Client: The residue that stands out at this site on bacterial shikimate kinase is a tyrosine, set in a helical stretch rich in arginines.
The target is: MERSIALTGFMTAGKSSIGPQLAMRLGLAFTDLDEMLVQDEAASIGELFERYGEAGFRERESGLLRAVLDGPVCVLSTGGGIIHSEDNRRRLARASTVVWLDLRFETVRVRLREAGGGTRPLIRQLGPEGLRDLHYRRRPLYASCADLRIDADRAAPGRLARHIAAHLQRDASL
The starting minibinder is: MIKLSKEEIIELYKILSRADDKLFKKKRKAIEKGASEEEIKEIVSKMDRVDFIFDILISLFKEIN

Co-folded model of the target and the binder:
């Protein structure tokens, strides 16, 4: 692979489940941007939002995105809000192959309920209807920088990872 | 050649997303009620057509970028 593979998608889309399996199939390292933020700051995502506010969190997120995309080729899992910044969308589109794990809101709602509710600051702040509206607004933004849209509602993470890897390897050989 | 603004493509995507969400909910309810394979296939067929249109909209974004 000549470029990093960036996984985008709303919360619960399966980026952290699919990403490592995709990286293994492609022979690439796996990087999770949210985990990098947590490790760099020794604080949870929720604590980072509390400490720095959304704007401060997004600035840090964008800085790490740039650093990862300037580094060795990898499979990168991004946070659900990575597409908030137009600059981030441009960087993703120009410096990586963007695989959007598309997820309908009904599936988000079910997965969040199964995970024991929202621990993320935005989930607590927005409530169910606010979260639905956020999903609606973000979906075209994911689309705007995507090279490949994957229906994440339909199959288990391992099957999706295999499907994505086959698609990317076919396009690279062309 | 179709020439749409970025804003127009975003609005089309939003409209289509609402239709897609309604189809997805309809599918889940049909499965829960034990609907026939034929009824479920009909809903899936509509969702597949919507997926095709999503792919077109993504292609239009790429032409603008």
């Amino acid at each position: 692979m000549e470029r990093s593979i960036a996984l985008t998608g709303f919360m619960t889309a399966g980026k952290s489940s699919i990403g490592p399996q995709l990286a293994m199939r492609l022979g690439l390292a796996f990087t999770d941007l949210d985990e990098m933020l947590v490790q760099d700051e020794a604080a949870s995502i929720g604590e980072l939002f509390e400490r720095y506010g959304e704007a401060g969190f997004r600035e840090r997120e964008s800085g790490l995105l740039r650093a990862v995309l300037d580094g060795p080729v990898c499979v990168l899992s991004t946070g659900g809000g990575i597409i908030h910044s137009e600059d981030n969308r441009r960087r993703l589109a120009r410096a990586s192959t963007v695989v959007w794990l598309d997820l309908r809101f009904e599936t988000v709602r079910v997965r969040l309920r199964e995970a024991g509710g929202g621990t993320r600051p935005l989930i607590r702040q927005l409530g169910p209807e606010g979260l639905r509206d956020l999903h609606y607004r973000r979906r075209p933004l994911y689309a705007s920088c995507a090279d490949l849209r994957i229906d994440a509602d339909r199959a288990a993470p391992g099957r999706l990872a295999r499907h994505i890897a086959a698609h990317l390897q076919r396009d690279a050989s062309l | 050649m179709i020439k749409l603004s970025k804003e127009e493509i975003i609005e089309l995507y939003k409209i289509l997303s609402r239709a897609d969400d309604k189809l997805f909910k309809k599918k889940r309810k049909a499965i829960e009620k034990g609907a026939s394979e034929e009824e479920i296939k009909e809903i899936v067929s509509k969702m597949d057509r919507v997926d095709f249109i999503f792919d077109i909209l993504i292609s239009l974004f790429k032409e603008i970028n």

Consultant: That is target Y136. Every structure and outcome here is computed, and no binding has been measured. Each mutant is built on the running best and compared with it.

Client: Which way does F24K, in the binder's first helix, shift affinity?

Consultant: Downward; affinity likely drops. An aromatic ring gives way to a positive charge, but neither the start nor the mutant docks reliably, so contacts cannot explain the loss.

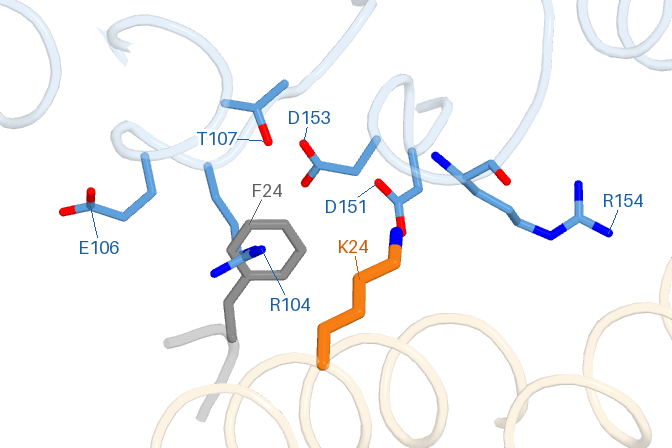
F24K near target R104, E106 and R154, with the old side chain gray, the new one orange and target residues blue. Dashes in these pictures mark polar contacts in a single prediction; the discussion ignores those that don't recur across predictions.

Client: Would you expect S17P, in the same helix, to help the binder engage?

Consultant: No, it should hinder engagement. The placement remains uncertain, though proline lacks a backbone amide hydrogen and may disrupt the helix.

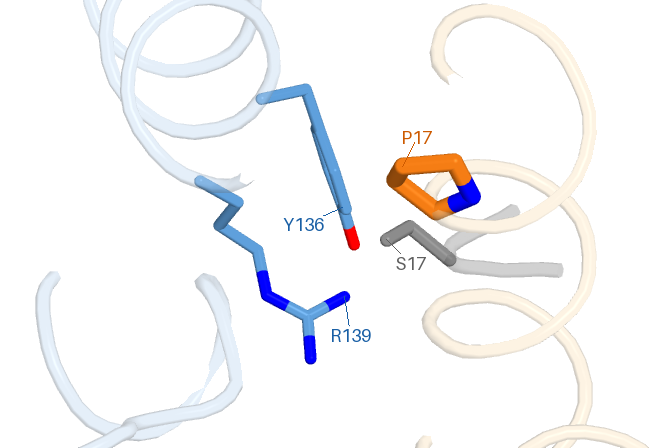
S17P with target Y136 and R139.

Client: Would R18W, next door, strengthen the grip?

Consultant: No, predicted binding stays roughly where it was. The arginine has no dependable contacts to compare; the tryptophan rests against target Y136 without an evident gain.

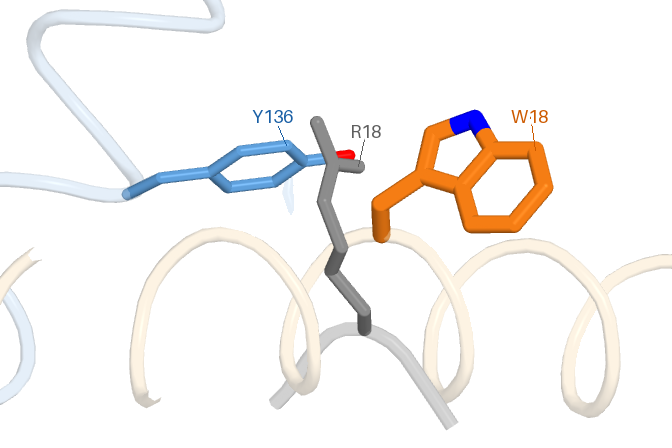
R18W with target Y136.

Client: Predict the effect on affinity of R18N together with F61V, in the second helix.

Consultant: Affinity is likely unchanged. Both side chains shrink, and the binder still finds no settled position, so we learn little about either.

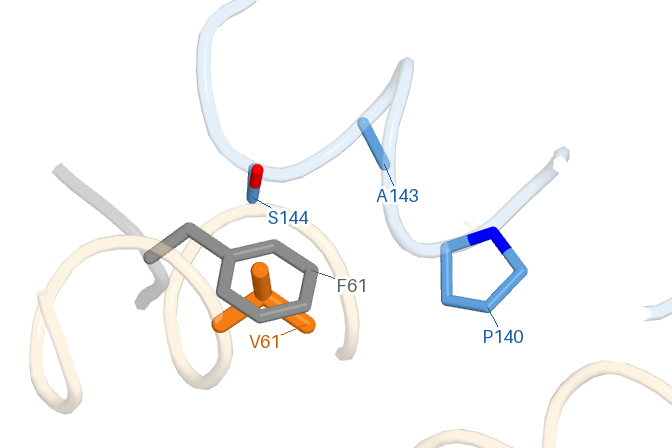
F61V with target P140, A143 and S144.

Client: Should Y13R, in the first helix, help engagement?

Consultant: No, it should hinder it. Losing the aromatic ring may matter, but the docking is too uncertain to point to a contact.

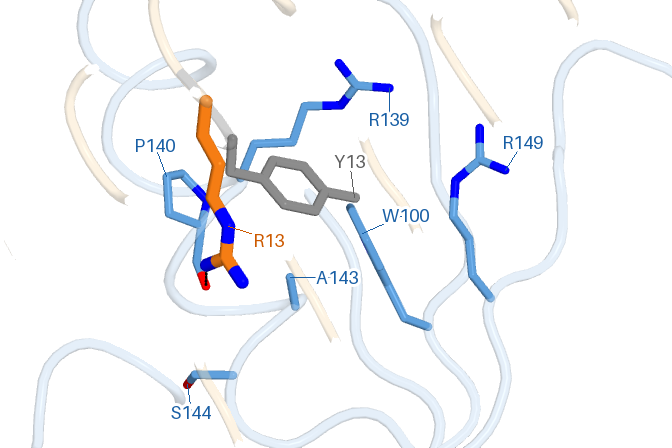
Y13R with target residues including W100, R139 and P140.

Client: Would the opposite charge, Y13E, tighten the grip?

Consultant: No, the predicted grip weakens, again without a trustworthy placement. Since both charges do worse, I infer that the tyrosine itself is useful. The start remains the running best.

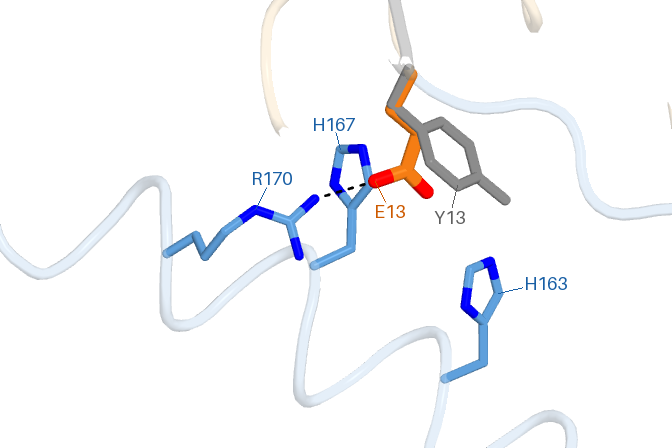
Y13E with target H163, H167 and R170, the old binder laid onto the new pose.

Client: Where do D20V and R28K, both in the first helix, take affinity?

Consultant: Likely downward. One removes a negative charge and the other keeps a positive one. With no reliable complex, I cannot assign the loss to either.

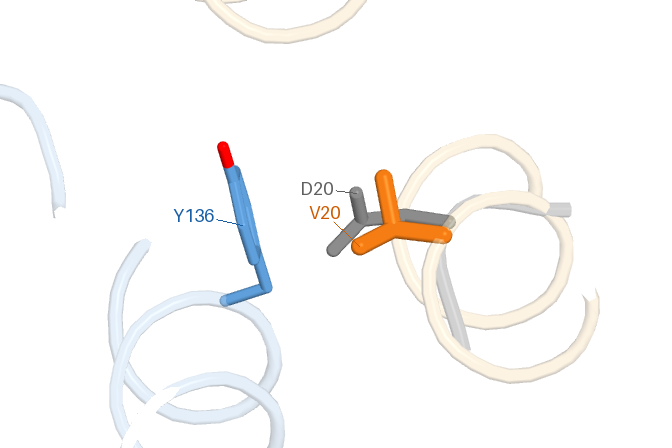
D20V with target Y136, the old binder laid onto the new pose.

Client: Would you expect K14A, also in that helix, to help?

Consultant: Yes, it should help. The binder now takes a defined position, with A14 nestled against target Y136. Alanine favors helices, and probably lets this one approach an arginine-rich surface where a long, positive lysine fits poorly. This mutant becomes the running best.

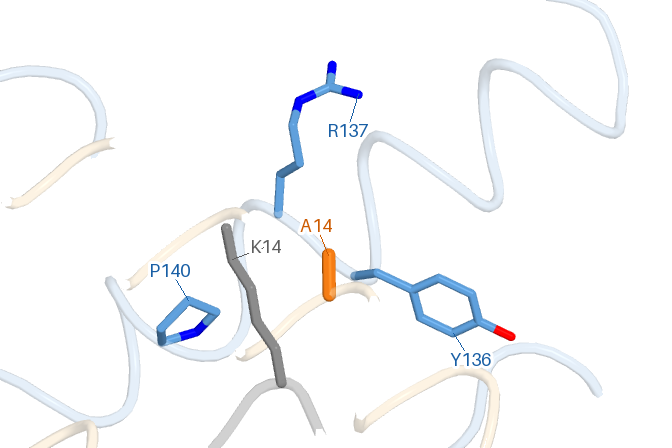
K14A with target Y136, R137 and P140.

Client: Would adding F24Y strengthen the hold?

Consultant: Yes, it is predicted to strengthen binding. Both rings lie against target R104, in a loop. Tyrosine's hydroxyl may suit these polar surroundings, but no new contact accounts for the gain. F24Y joins K14A in the running best.

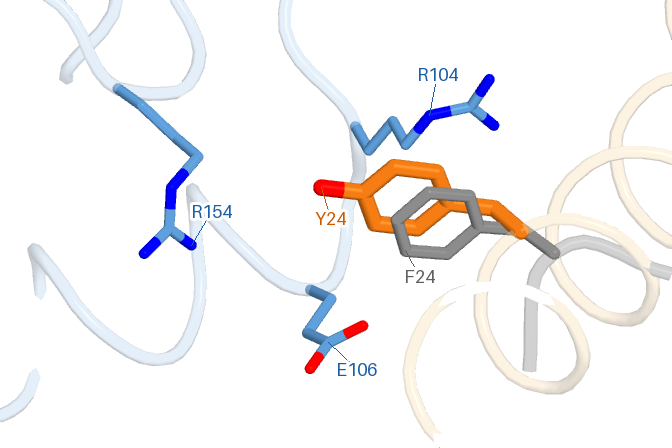
F24Y with target R104, E106 and R154.

Client: Which way do E11L and K25E, in the first helix, move affinity?

Consultant: Downward; affinity likely drops sharply. Binder E11 forms a salt bridge with target R137, whereas leucine has no lasting contact, and the bridge from binder E7 to R137 also disappears. Binder K25 has no regular partner, but glutamate there sits near the like charge of target E106. Either mutation could be responsible.

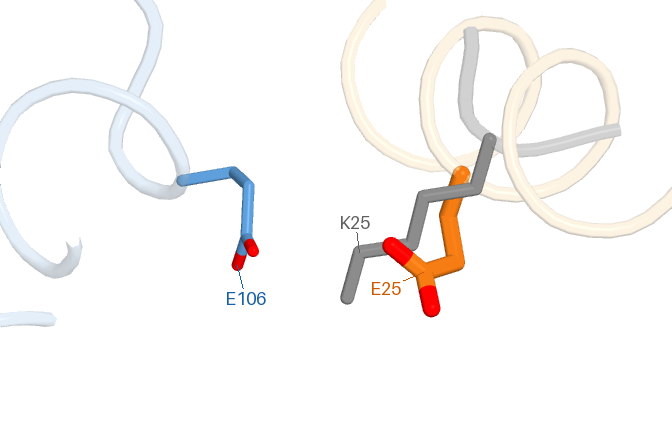
K25E with target E106.

Client: Should D51E, in the second helix, help engagement?

Consultant: No, predicted engagement seems unaffected. Neither acid keeps contact with the target. Elsewhere, binder I10 picks up target L141 and binder K6 nears the like-charged target R90, with no net benefit.

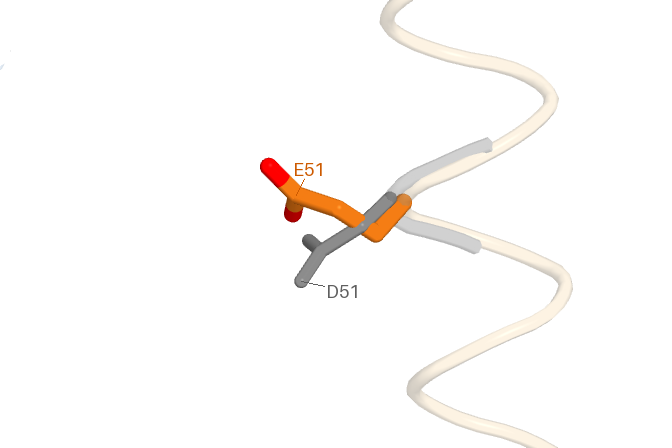
D51E, with no target residue close enough to be drawn.

Client: Would K6R, early in the first helix, firm up the grip?

Consultant: No, the predicted grip is far weaker. The lysine forms a salt bridge with target E86 while sitting near positive target R89. With arginine, the binder no longer docks reliably. Perhaps its bulkier charged head is poorly accommodated beside R89.

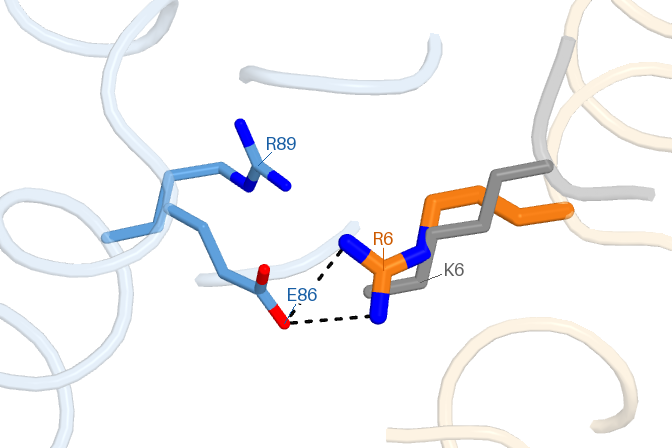
K6R with target E86 and R89.

Client: And how does K6E shift affinity?

Consultant: In neither direction; affinity is likely unchanged. The glutamate gives up the bridge to target E86 and only grazes R89. That bridge thus seems dispensable, perhaps because the repulsion from R89 goes with it. The running best keeps K6.

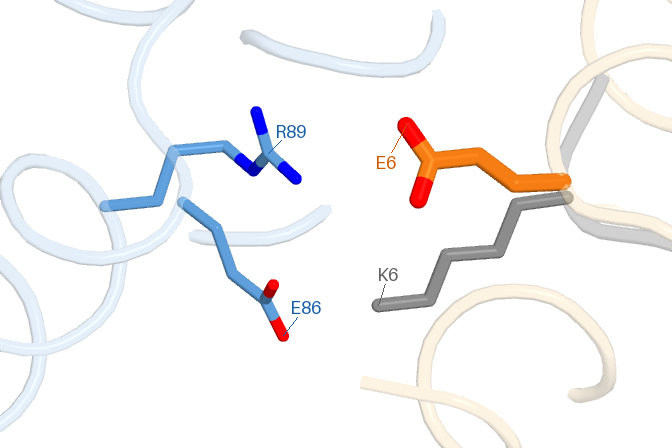
K6E with target E86 and R89.

Client: Would you expect I10Y, one turn along, to help?

Consultant: No, it should hinder engagement badly. The isoleucine fits against target R137 and P140; the tyrosine meets P140 and L141 instead, and the binder shifts. Binder Y13 gains contact with target W100 and A143, and binder D20 with target R104, but binder E7 and E11 lose their bridges to R137. The ring is probably too large for this spot.

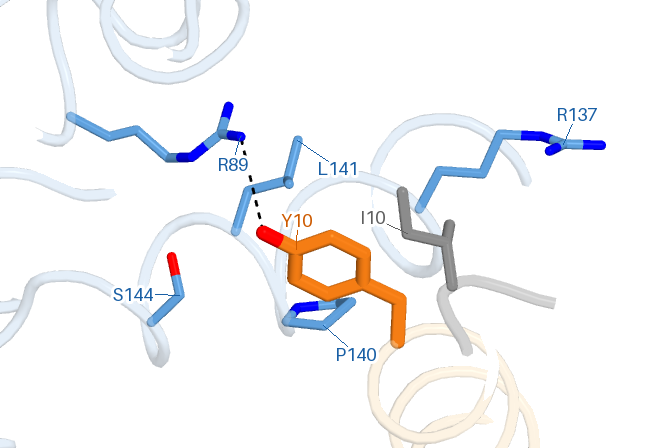
I10Y with target residues including R137, P140 and L141.

Client: Would Y13E strengthen the grip now that K14A and F24Y are in place?

Consultant: No, the modelled grip weakens greatly. The tyrosine lies across target R139 and P140, while glutamate retains only P140. The binder moves, breaking the bridges from its K6 to target E86 and its E7 to target R137. It gains one from D51 to target R149, but its K27 approaches the like charge of target R154. As the earlier mutations here suggest, a broad ring seems to serve better than a charge.

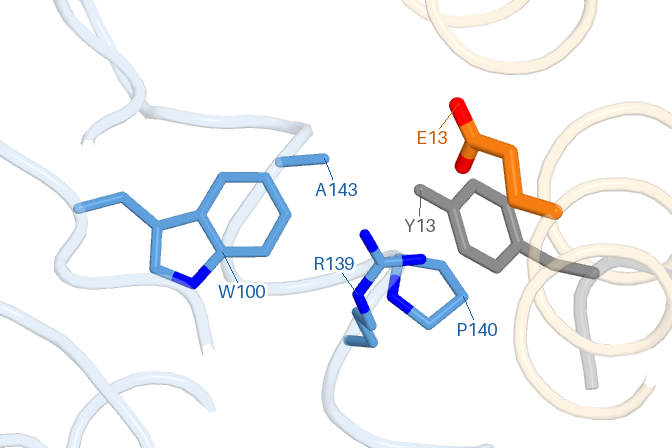
Y13E with target W100, R139, P140 and A143.

Client: Predict the shift in affinity from I31E, in the first helix, with N65E, at the binder's tail.

Consultant: Upward; affinity likely rises. Position 31 stays clear of the target either way. Binder N65 hydrogen-bonds to target R90, whereas E65 forms a salt bridge with R89 and touches E86 despite their like charges. The bridge from binder E11 to target R137 is lost. The new bridge may contribute, but neither mutation is tested alone. Both are carried forward.

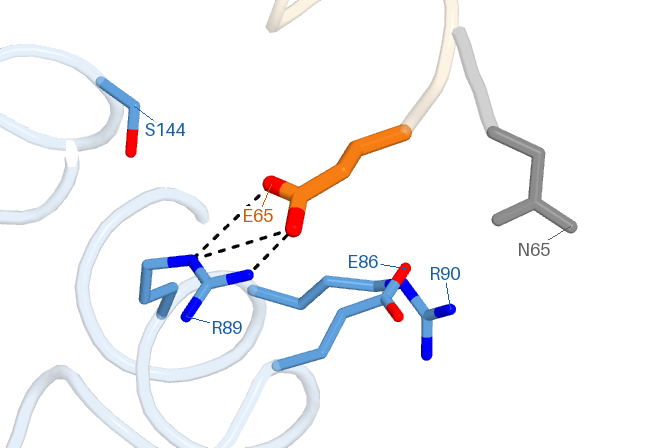
N65E with target E86, R89, R90 and S144.

Client: Which design comes out best overall?

Consultant: That one, carrying K14A, F24Y, I31E and N65E. It is predicted to bind far better than the start, with a well-defined interface.
Its sequence is: MIKLSKEEIIELYAILSRADDKLYKKKRKAEEKGASEEEIKEIVSKMDRVDFIFDILISLFKEIE

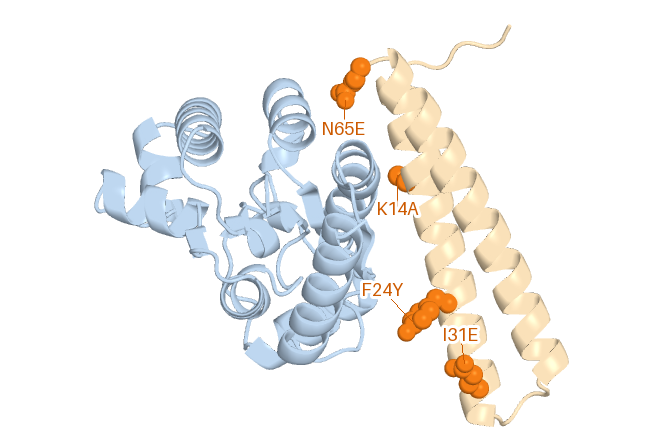
The final complex, with the target pale blue, the binder pale orange and side chains that differ from the start as orange spheres.

Client: So what does this target want from a binder?

Consultant: The predictions favor a first helix laid along target Y136, R137, R139 and P140. They prefer a small residue at binder position 14, a compact hydrophobic one at 10, and tyrosines at 13 and 24. Binder S17, R18 and D21 also meet Y136, while I58 and F61 in the second helix cover the stretch from target P140 to S144.

Around that core, the modelled interface pairs acids with the target's arginines: binder E7 with R137, D20 and D21 with R104, and E65 with R89, though none of these is tested in isolation. The predictions disfavor arginine at binder position 6, a bulky ring at 10, arginine or glutamate at 13, lysine at 14 or 24, proline at 17, and the pairs E11L with K25E and D20V with R28K.